The target surface covered by this binder was a largely hydrophobic stretch of strands, flanked by helices and by loops with exposed backbone. It belonged to a bacterial RNA 2-O ribose methyltransferase substrate binding domain-containing protein.

The target sequence was: MIVSSKNQKVKDIRRFLRCKGDRAVLEGPHLVQEAIASGLELDLVLATSTFLASAEARKLLPDLATPVSTVDEQILEDLCDADSPKGILAVVHLSRSGLGALPTLPETGVYVYGHQLQDPGNLGALARTAEAFGVSALLLSPNSVHPNHPRALRASAGSLLRQPVAVGVEPAELATLALPVEPTSVALVPRGGTPLEEFRSSLPLLLFVGSEGGGLPDSILEQADALLTIPIAEPVESLNVTVAVSDEAV

The starting minibinder, 67 residues long, was: MSKRQRRLQAWLKPAMLNHTKGSTYVRKKALEANDDLTEEEFEEQNKALDEVLEEADEELEKLYAEN

Folding the sequences together gives this model.
């Protein structure tokens, strides 16, 4: 039983949480089940004695090939981002780095490029939507929130474990993207674009979505084949954005 | 409208709606941190942003119900 925060497995998990790379830390039985169902190899599993005695564990453990290390409840809680511990953590290998992390992409797909997305909840929700509606891949700029961020994984409800995602993709690399057919590039703008219901395009299509606070840079907007707007009412003149969302971590 | 064009709309709309929600949450955070607003100004602007979120949520629910 792991009873010390100095244990090597605990240290490794903290490192993976701090330094997002080719490892993802999955909190809770739902994400662990989704990882198993997706055929991901679990490098490490920690669980509390309370979870191991539960009905949920009885459903999960038969499908789990990885040995479980029992851990103190407080140690597991301290590793979790959530307010309530779920009693289990797993580590999976999940490479996201660069275009090389992507599978072969379909010729007629829709692709989404996220420019400096900062909110892990937003990324997770985007991934869930992308999977539900058949987006072929998510491509994320450098300095975007990492798709292995625990809050992104949780908000995705498992979609980030299945959706093709690459992070660290520069806009210039998109020109070298090895798609069979060059995509039509479309930039999402809050105003001044073609309304969605009037928009027509061939496939493949590459949709650019901007950062939550700053939108898309002029270099992307100027090179896009089209600008697209969803007409939702907004109070544009009355919002002052000079404060809490400015710049940090960016 | 062609079957391919309807499928294109089905792919684009939820991605755009989800992004709109994300940017709207960022704008709400900026609004909460703005010390220069009166209570009335804050309430008016916050309500307008809530309406954007509600409209986006309604549209997403329609799309999920269709799939």
């Amino acid at each position: 039983m792991i009873v010390s925060s100095k244990n090597q497995k605990v240290k490794d998990i903290r490192r993976f949480l701090r330094c997002k790379g080719d490892r993802a830390v999955l909190e809770g039985p739902h994400l662990v089940q989704e990882a198993i169902a997706s055929g991901l190899e679990l490098d490490l599993v920690l669980a509390t004695s309370t979870f191991l005695a539960s009905a949920e564990a009885r459903k999960l453990l038969p499908d789990l090939a990885t040995p479980v290390s029992t851990v103190d409840e407080q140690i597991l809680e301290d590793l979790c981002d959530a307010d309530s511990p779920k009693g289990i953590l797993a580590v999976v290998h999940l490479s996201r780095s660069g275009l090389g992390a992507l599978p072969t992409l379909p010729e007629t797909g829709v692709y989404v490029y996220g420019h400096q997305l900062q909110d892990p909840g937003n990324l997770g929700a985007l991934a869930r939507t992308a999977e539900a509606f058949g987006v072929s891949a998510l491509l994320l700029s450098p300095n975007s929130v990492h798709p292995n961020h625990p809050r992104a994984l949780r908000a995705s409800a498992g979609s980030l474990l299945r959706q093709p995602v690459a992070v660290g993709v520069e806009p210039a690399e998109l020109a070298t993207l090895a798609l069979p057919v060059e995509p039509t590039s479309v930039a999402l703008v809050p105003r001044g674009g073609t309304p969605l219901e009037e928009f027509r395009s061939s496939l493949p299509l590459l949709l650019f979505v901007g950062s939550e606070g700053g939108g898309l840079p002029d270099s992307i907007l100027e090179q896009a084949d089209a600008l697209l707007t969803i007409p939702i009412a907004e109070p544009v003149e009355s919002l002052n954005v000079t404060v809490a969302v400015s710049d940090e971590a960016v | 409208m062609s079957k391919r064009q309807r499928r294109l709309q089905a792919w684009l709309k939820p991605a755009m709606l989800n992004h709109t929600k994300g940017s709207t949450y960022v704008r709400k955070k900026a609004l909460e941190a703005n010390d220069d607003l009166t209570e009335e100004e804050f309430e008016e602007q916050n309500k307008a942003l809530d309406e954007v979120l509600e409209e986006a949520d309604e549209e997403l629910e329609k799309l999920y119900a269709e799939n």

The binder's first helix ran from the target's Phe199 and Phe133 across the strands to Glu212, while its second lay against the target loop around Ile232. Nothing was measured in a lab, so every structure and outcome here came from computation.

The first mutant, with leucine in place of the binder's Val26, was predicted to bind worse. In the first helix, valine had rested against the target's Glu212 and Gly213. A longer side chain may have crowded that loop, but the mutant could not be placed reliably on the target.

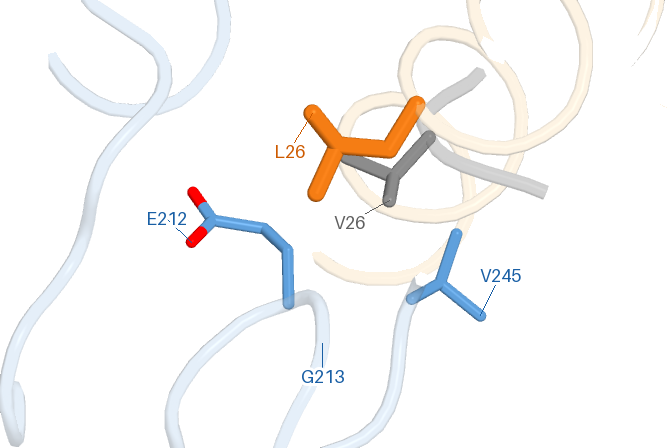
Leucine in place of Val26 near target Glu212 and Gly213, with the old side chain gray, the new one orange and target residues blue. These views use one predicted model apiece and draw its polar contacts as dashes; the text follows the consensus of the predictions, so the two can differ.

Glycine in place of Ser23 was also predicted to bind worse than the start. Serine had touched the target's Glu212, and the mutant's position on the target was uncertain. Glycine's flexibility may have loosened the first helix.

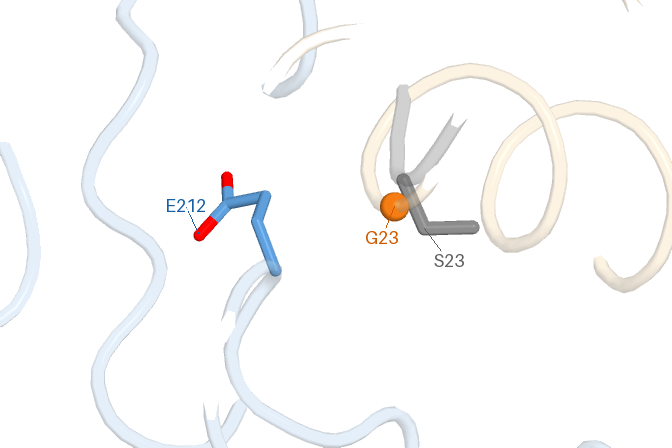
Glycine in place of Ser23, beside target Glu212.

With alanine in place of Gly22, the design was predicted to bind better and became the running best. Glycine had only grazed the target's Asn122 and Glu212, whereas alanine settled against Asn122. Its methyl group plausibly filled a small gap while steadying the first helix.

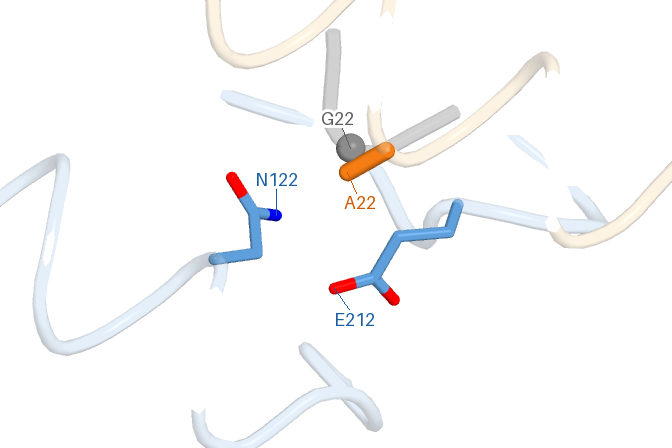
Alanine in place of Gly22, with target Asn122 and Glu212.

Methionine in place of Pro14 was predicted to bind better still, and was carried forward. In the running best, proline had no lasting contact, while methionine reached Thr129 on a target helix. The binder's Arg7 also gained a hydrogen bond to the backbone of target Phe133. Both the added packing and the removal of a proline from mid-helix could have helped.

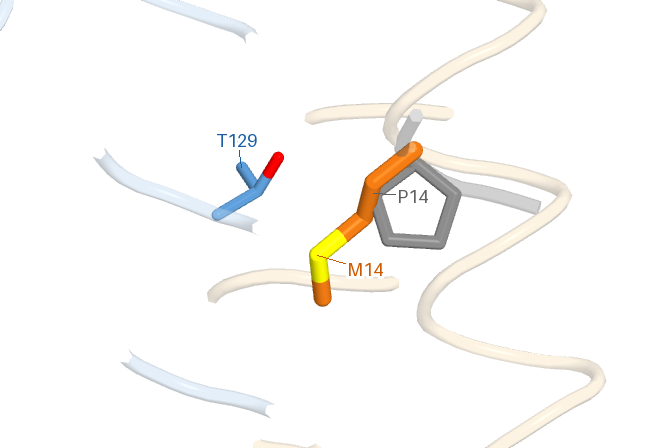
Methionine in place of Pro14, beside target Thr129.

Next came phenylalanine in place of His19, a mutant predicted to bind far worse. From the first helix, histidine had touched the target's Val209 and hydrogen-bonded to the backbone of Gly210. Phenylalanine kept Val209 and added the target's Leu117, Asn122 and Leu126, but its ring could not form that bond. The extra packing apparently did not compensate.

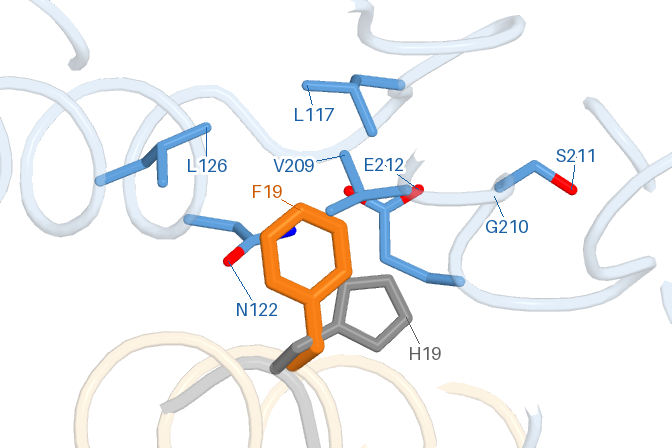
Phenylalanine in place of His19, among target Leu117, Asn122, Leu126, Val209 and Gly210.

Glutamine in place of His19 left predicted binding about the same, so histidine stayed. On the target, glutamine preserved the Val209 contact and the Gly210 hydrogen bond, and also bonded to Asn122. An amide seemed able to stand in for histidine's polar ring.

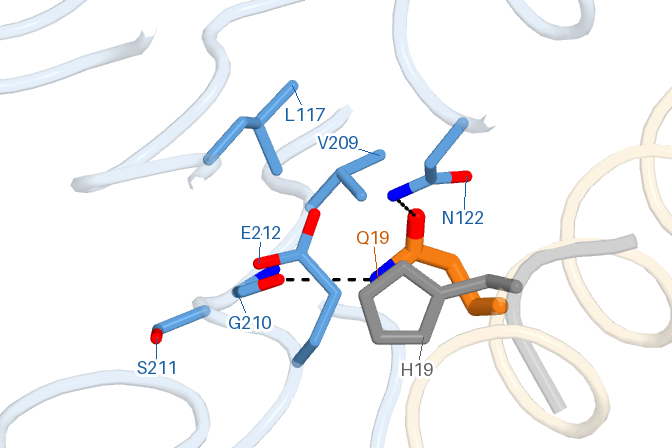
Glutamine in place of His19, with target Asn122, Val209 and Gly210.

A mutant carrying phenylalanine in place of Arg7 was predicted to bind worse. Early in the first helix, either side chain could lie against the target's Phe133, but only arginine hydrogen-bonded to its backbone. Losing that bond was the likely cost.

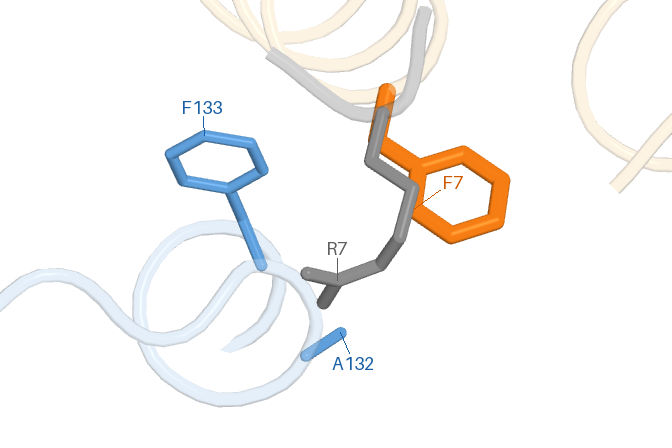
Phenylalanine in place of Arg7, near target Ala132 and Phe133.

In the second helix, phenylalanine in place of Leu49 made no real difference to predicted binding. Leucine had lacked a consistent partner, and the larger ring reached the target's Pro235. That contact with a loop evidently added little, and leucine was retained.

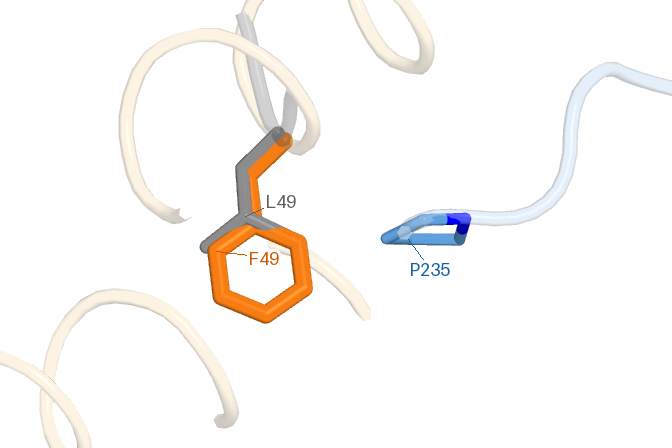
Phenylalanine in place of Leu49, beside target Pro235.

Glutamate in place of Asn34, in the loop between the binder's helices, was predicted to bind about equally well. It touched the target's Thr242, where asparagine had held no regular contact. A touch from a flexible loop may have been worth little, and the mutation was not kept.

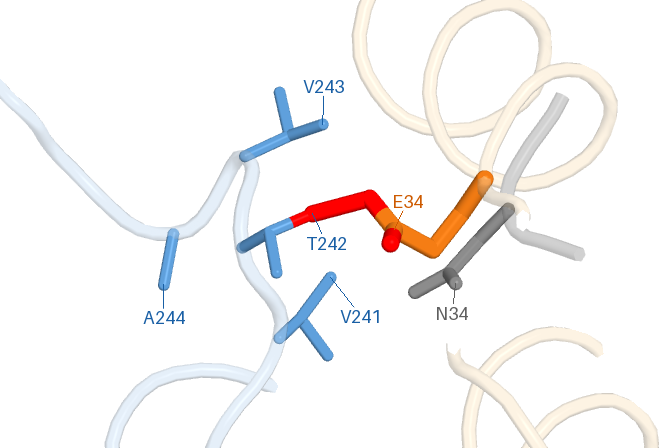
Glutamate in place of Asn34, near target Val241, Thr242 and Val243.

With methionine in place of His19, the binder was predicted to bind worse. Methionine still met the target's Val209 but gave up the hydrogen bond to Gly210. Taken with phenylalanine and glutamine, this suggested that the position needed a polar group able to pair with the target's backbone.

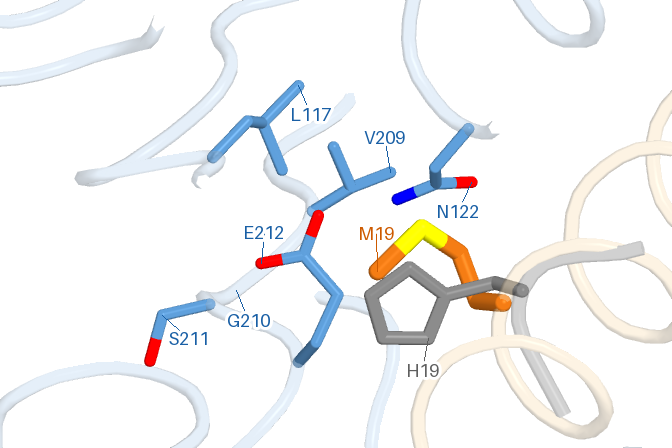
Methionine in place of His19, with target Val209 and Gly210.

One position along, histidine in place of Thr20 left the prediction essentially unchanged and was set aside. Threonine had brushed the target's Ile230, Ile232 and Glu234, while histidine leaned on Ile232. The binder's Glu55, however, lost its hold on target Ile232 and Ala233, so gain and loss may have cancelled.

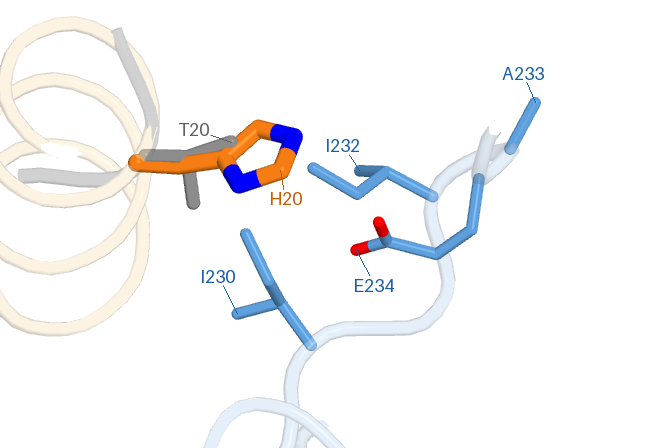
Histidine in place of Thr20, near target Ile230, Ile232, Ala233 and Glu234.

Lysine in place of Ser23 was predicted to bind much like the running best. Serine by now hydrogen-bonded to the backbone of target Glu212. Lysine still touched that residue, but traded the bond for a salt bridge to the target's Glu234 and contact with Pro235. The exchange appeared even, and serine remained.

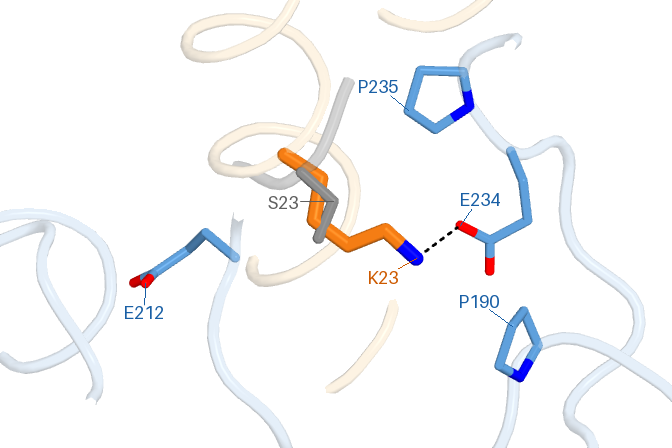
Lysine in place of Ser23, with target Glu212, Glu234 and Pro235.

The mutant with methionine in place of Trp11 was predicted to bind better and became the running best. From the first helix, tryptophan had pressed into a patch including the target's Val110, Val112, Phe133, Val135 and Leu207, and hydrogen-bonded to Thr129. Methionine touched just Val110 and Phe133, but the binder's Ala10, Met14 and Asn67 now also met target Phe133. Perhaps the slimmer, flexible side chain let its neighbours settle closer, although its own contacts did not explain the gain.

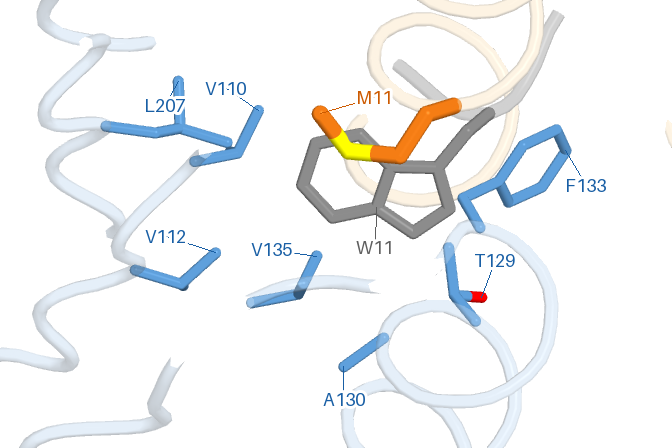
Methionine in place of Trp11, among target Val110, Thr129, Phe133 and Leu207.

Next door, isoleucine in place of Leu12 gave a design predicted to bind better, and it too was kept. Leucine had sat among the target's Leu196, Phe199, Leu207 and Leu228. Isoleucine held all of these and reached Leu188 as well, while the binder's Met11 gained target Leu207. Since the size was unchanged, branching closer to the backbone probably suited this hydrophobic patch.

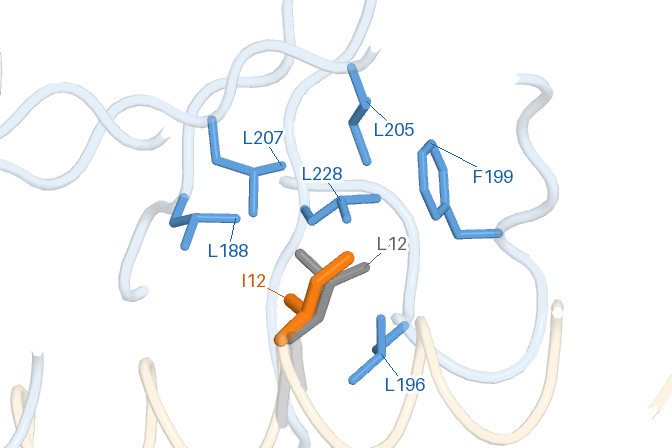
Isoleucine in place of Leu12, among target Leu188, Leu196, Phe199, Leu207 and Leu228.

Glycine in place of Leu17 was predicted to bind far worse. Leucine had covered the target's Ile230, which glycine hardly reached. The binder shifted on the target, and its Arg7 and Ala10 came away from target Phe133. The mutation likely removed a hydrophobic support and made the first helix more flexible.

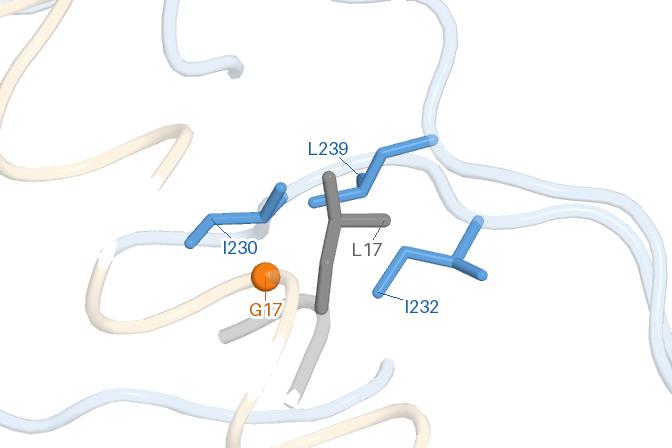
Glycine in place of Leu17, near target Ile230 and Ile232.

Predicted binding held level with arginine in place of Ser23, and serine again stayed. Arginine left the target's Glu212 to touch Pro190 and form a salt bridge with Glu234. Because this was tolerated, glycine's earlier penalty seemed more a matter of helix stability than of losing Glu212.

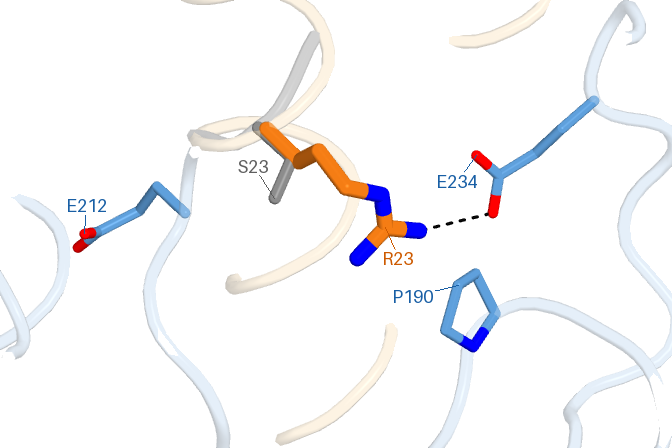
Arginine in place of Ser23, with target Pro190, Glu212 and Glu234.

At the binder's C-terminus, glutamine in place of Asn67 was predicted to bind about the same and was not adopted. Both amides lay against the target's Phe133, and the extra length found no new partner.

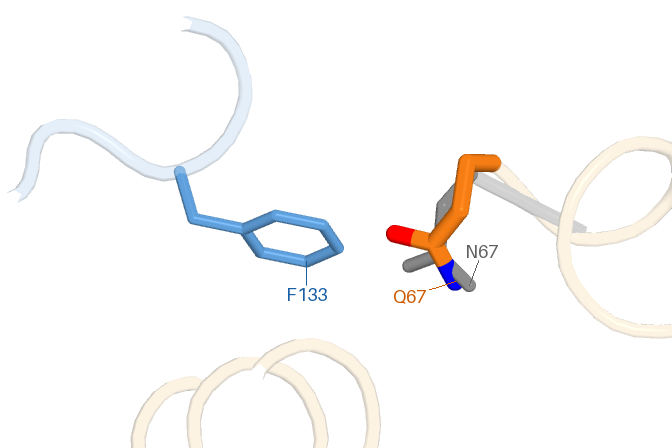
Glutamine in place of Asn67, beside target Phe133.

Aspartate in place of Arg27, late in the first helix, had little effect on predicted binding. In the running best, arginine touched the target's Pro235, whereas aspartate made no persistent contact. Neither that contact nor the positive charge appeared essential, though arginine was retained.

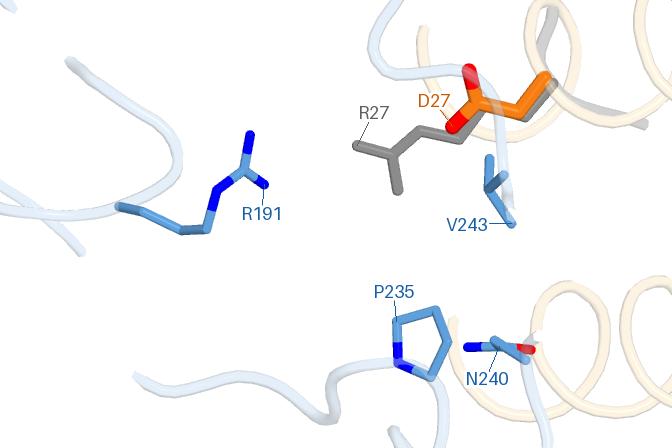
Aspartate in place of Arg27, near target Arg191 and Pro235.

The best design overall combined methionine in place of Trp11, isoleucine in place of Leu12, methionine in place of Pro14 and alanine in place of Gly22. It was predicted to bind far better than the start, with a confidently modelled interface.

Its sequence was: MSKRQRRLQAMIKMAMLNHTKASTYVRKKALEANDDLTEEEFEEQNKALDEVLEEADEELEKLYAEN

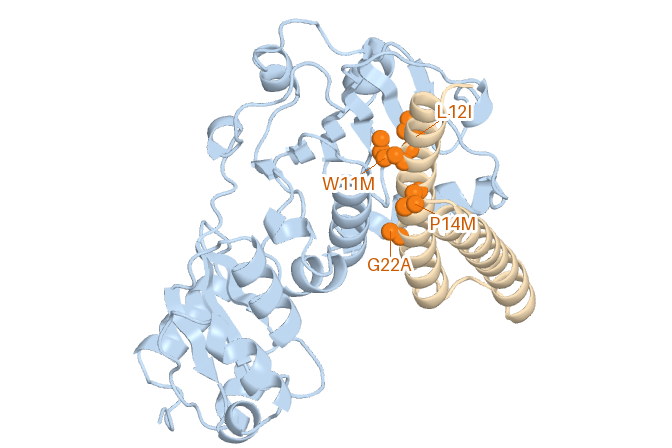
The whole final complex, with the target pale blue, the binder pale orange and side chains that differ from the start as orange spheres.

What the predictions favored against this target was a steady first helix with a well-fitted hydrophobic face. That meant flexible methionines at binder positions 11 and 14 around target Phe133, isoleucine at 12 in the patch formed by target Leu188, Phe199 and their neighbours, leucine at 17 over target Ile230, and alanine at 22 against target Asn122. They also favored side chains that could hydrogen-bond to the target's backbone, namely arginine at 7 near target Ala132 and Phe133, and histidine or glutamine at 19 for target Gly210.

Binder positions 20, 27, 34, 49 and 67 tolerated the mutations tried, and 23 accepted serine, lysine or arginine, with no predicted gain from added contacts or salt bridges. The choices to avoid were glycine at 17, 22 or 23, proline at 14, bulky tryptophan at 11, leucine at 26, and nonpolar replacements at 7 or 19.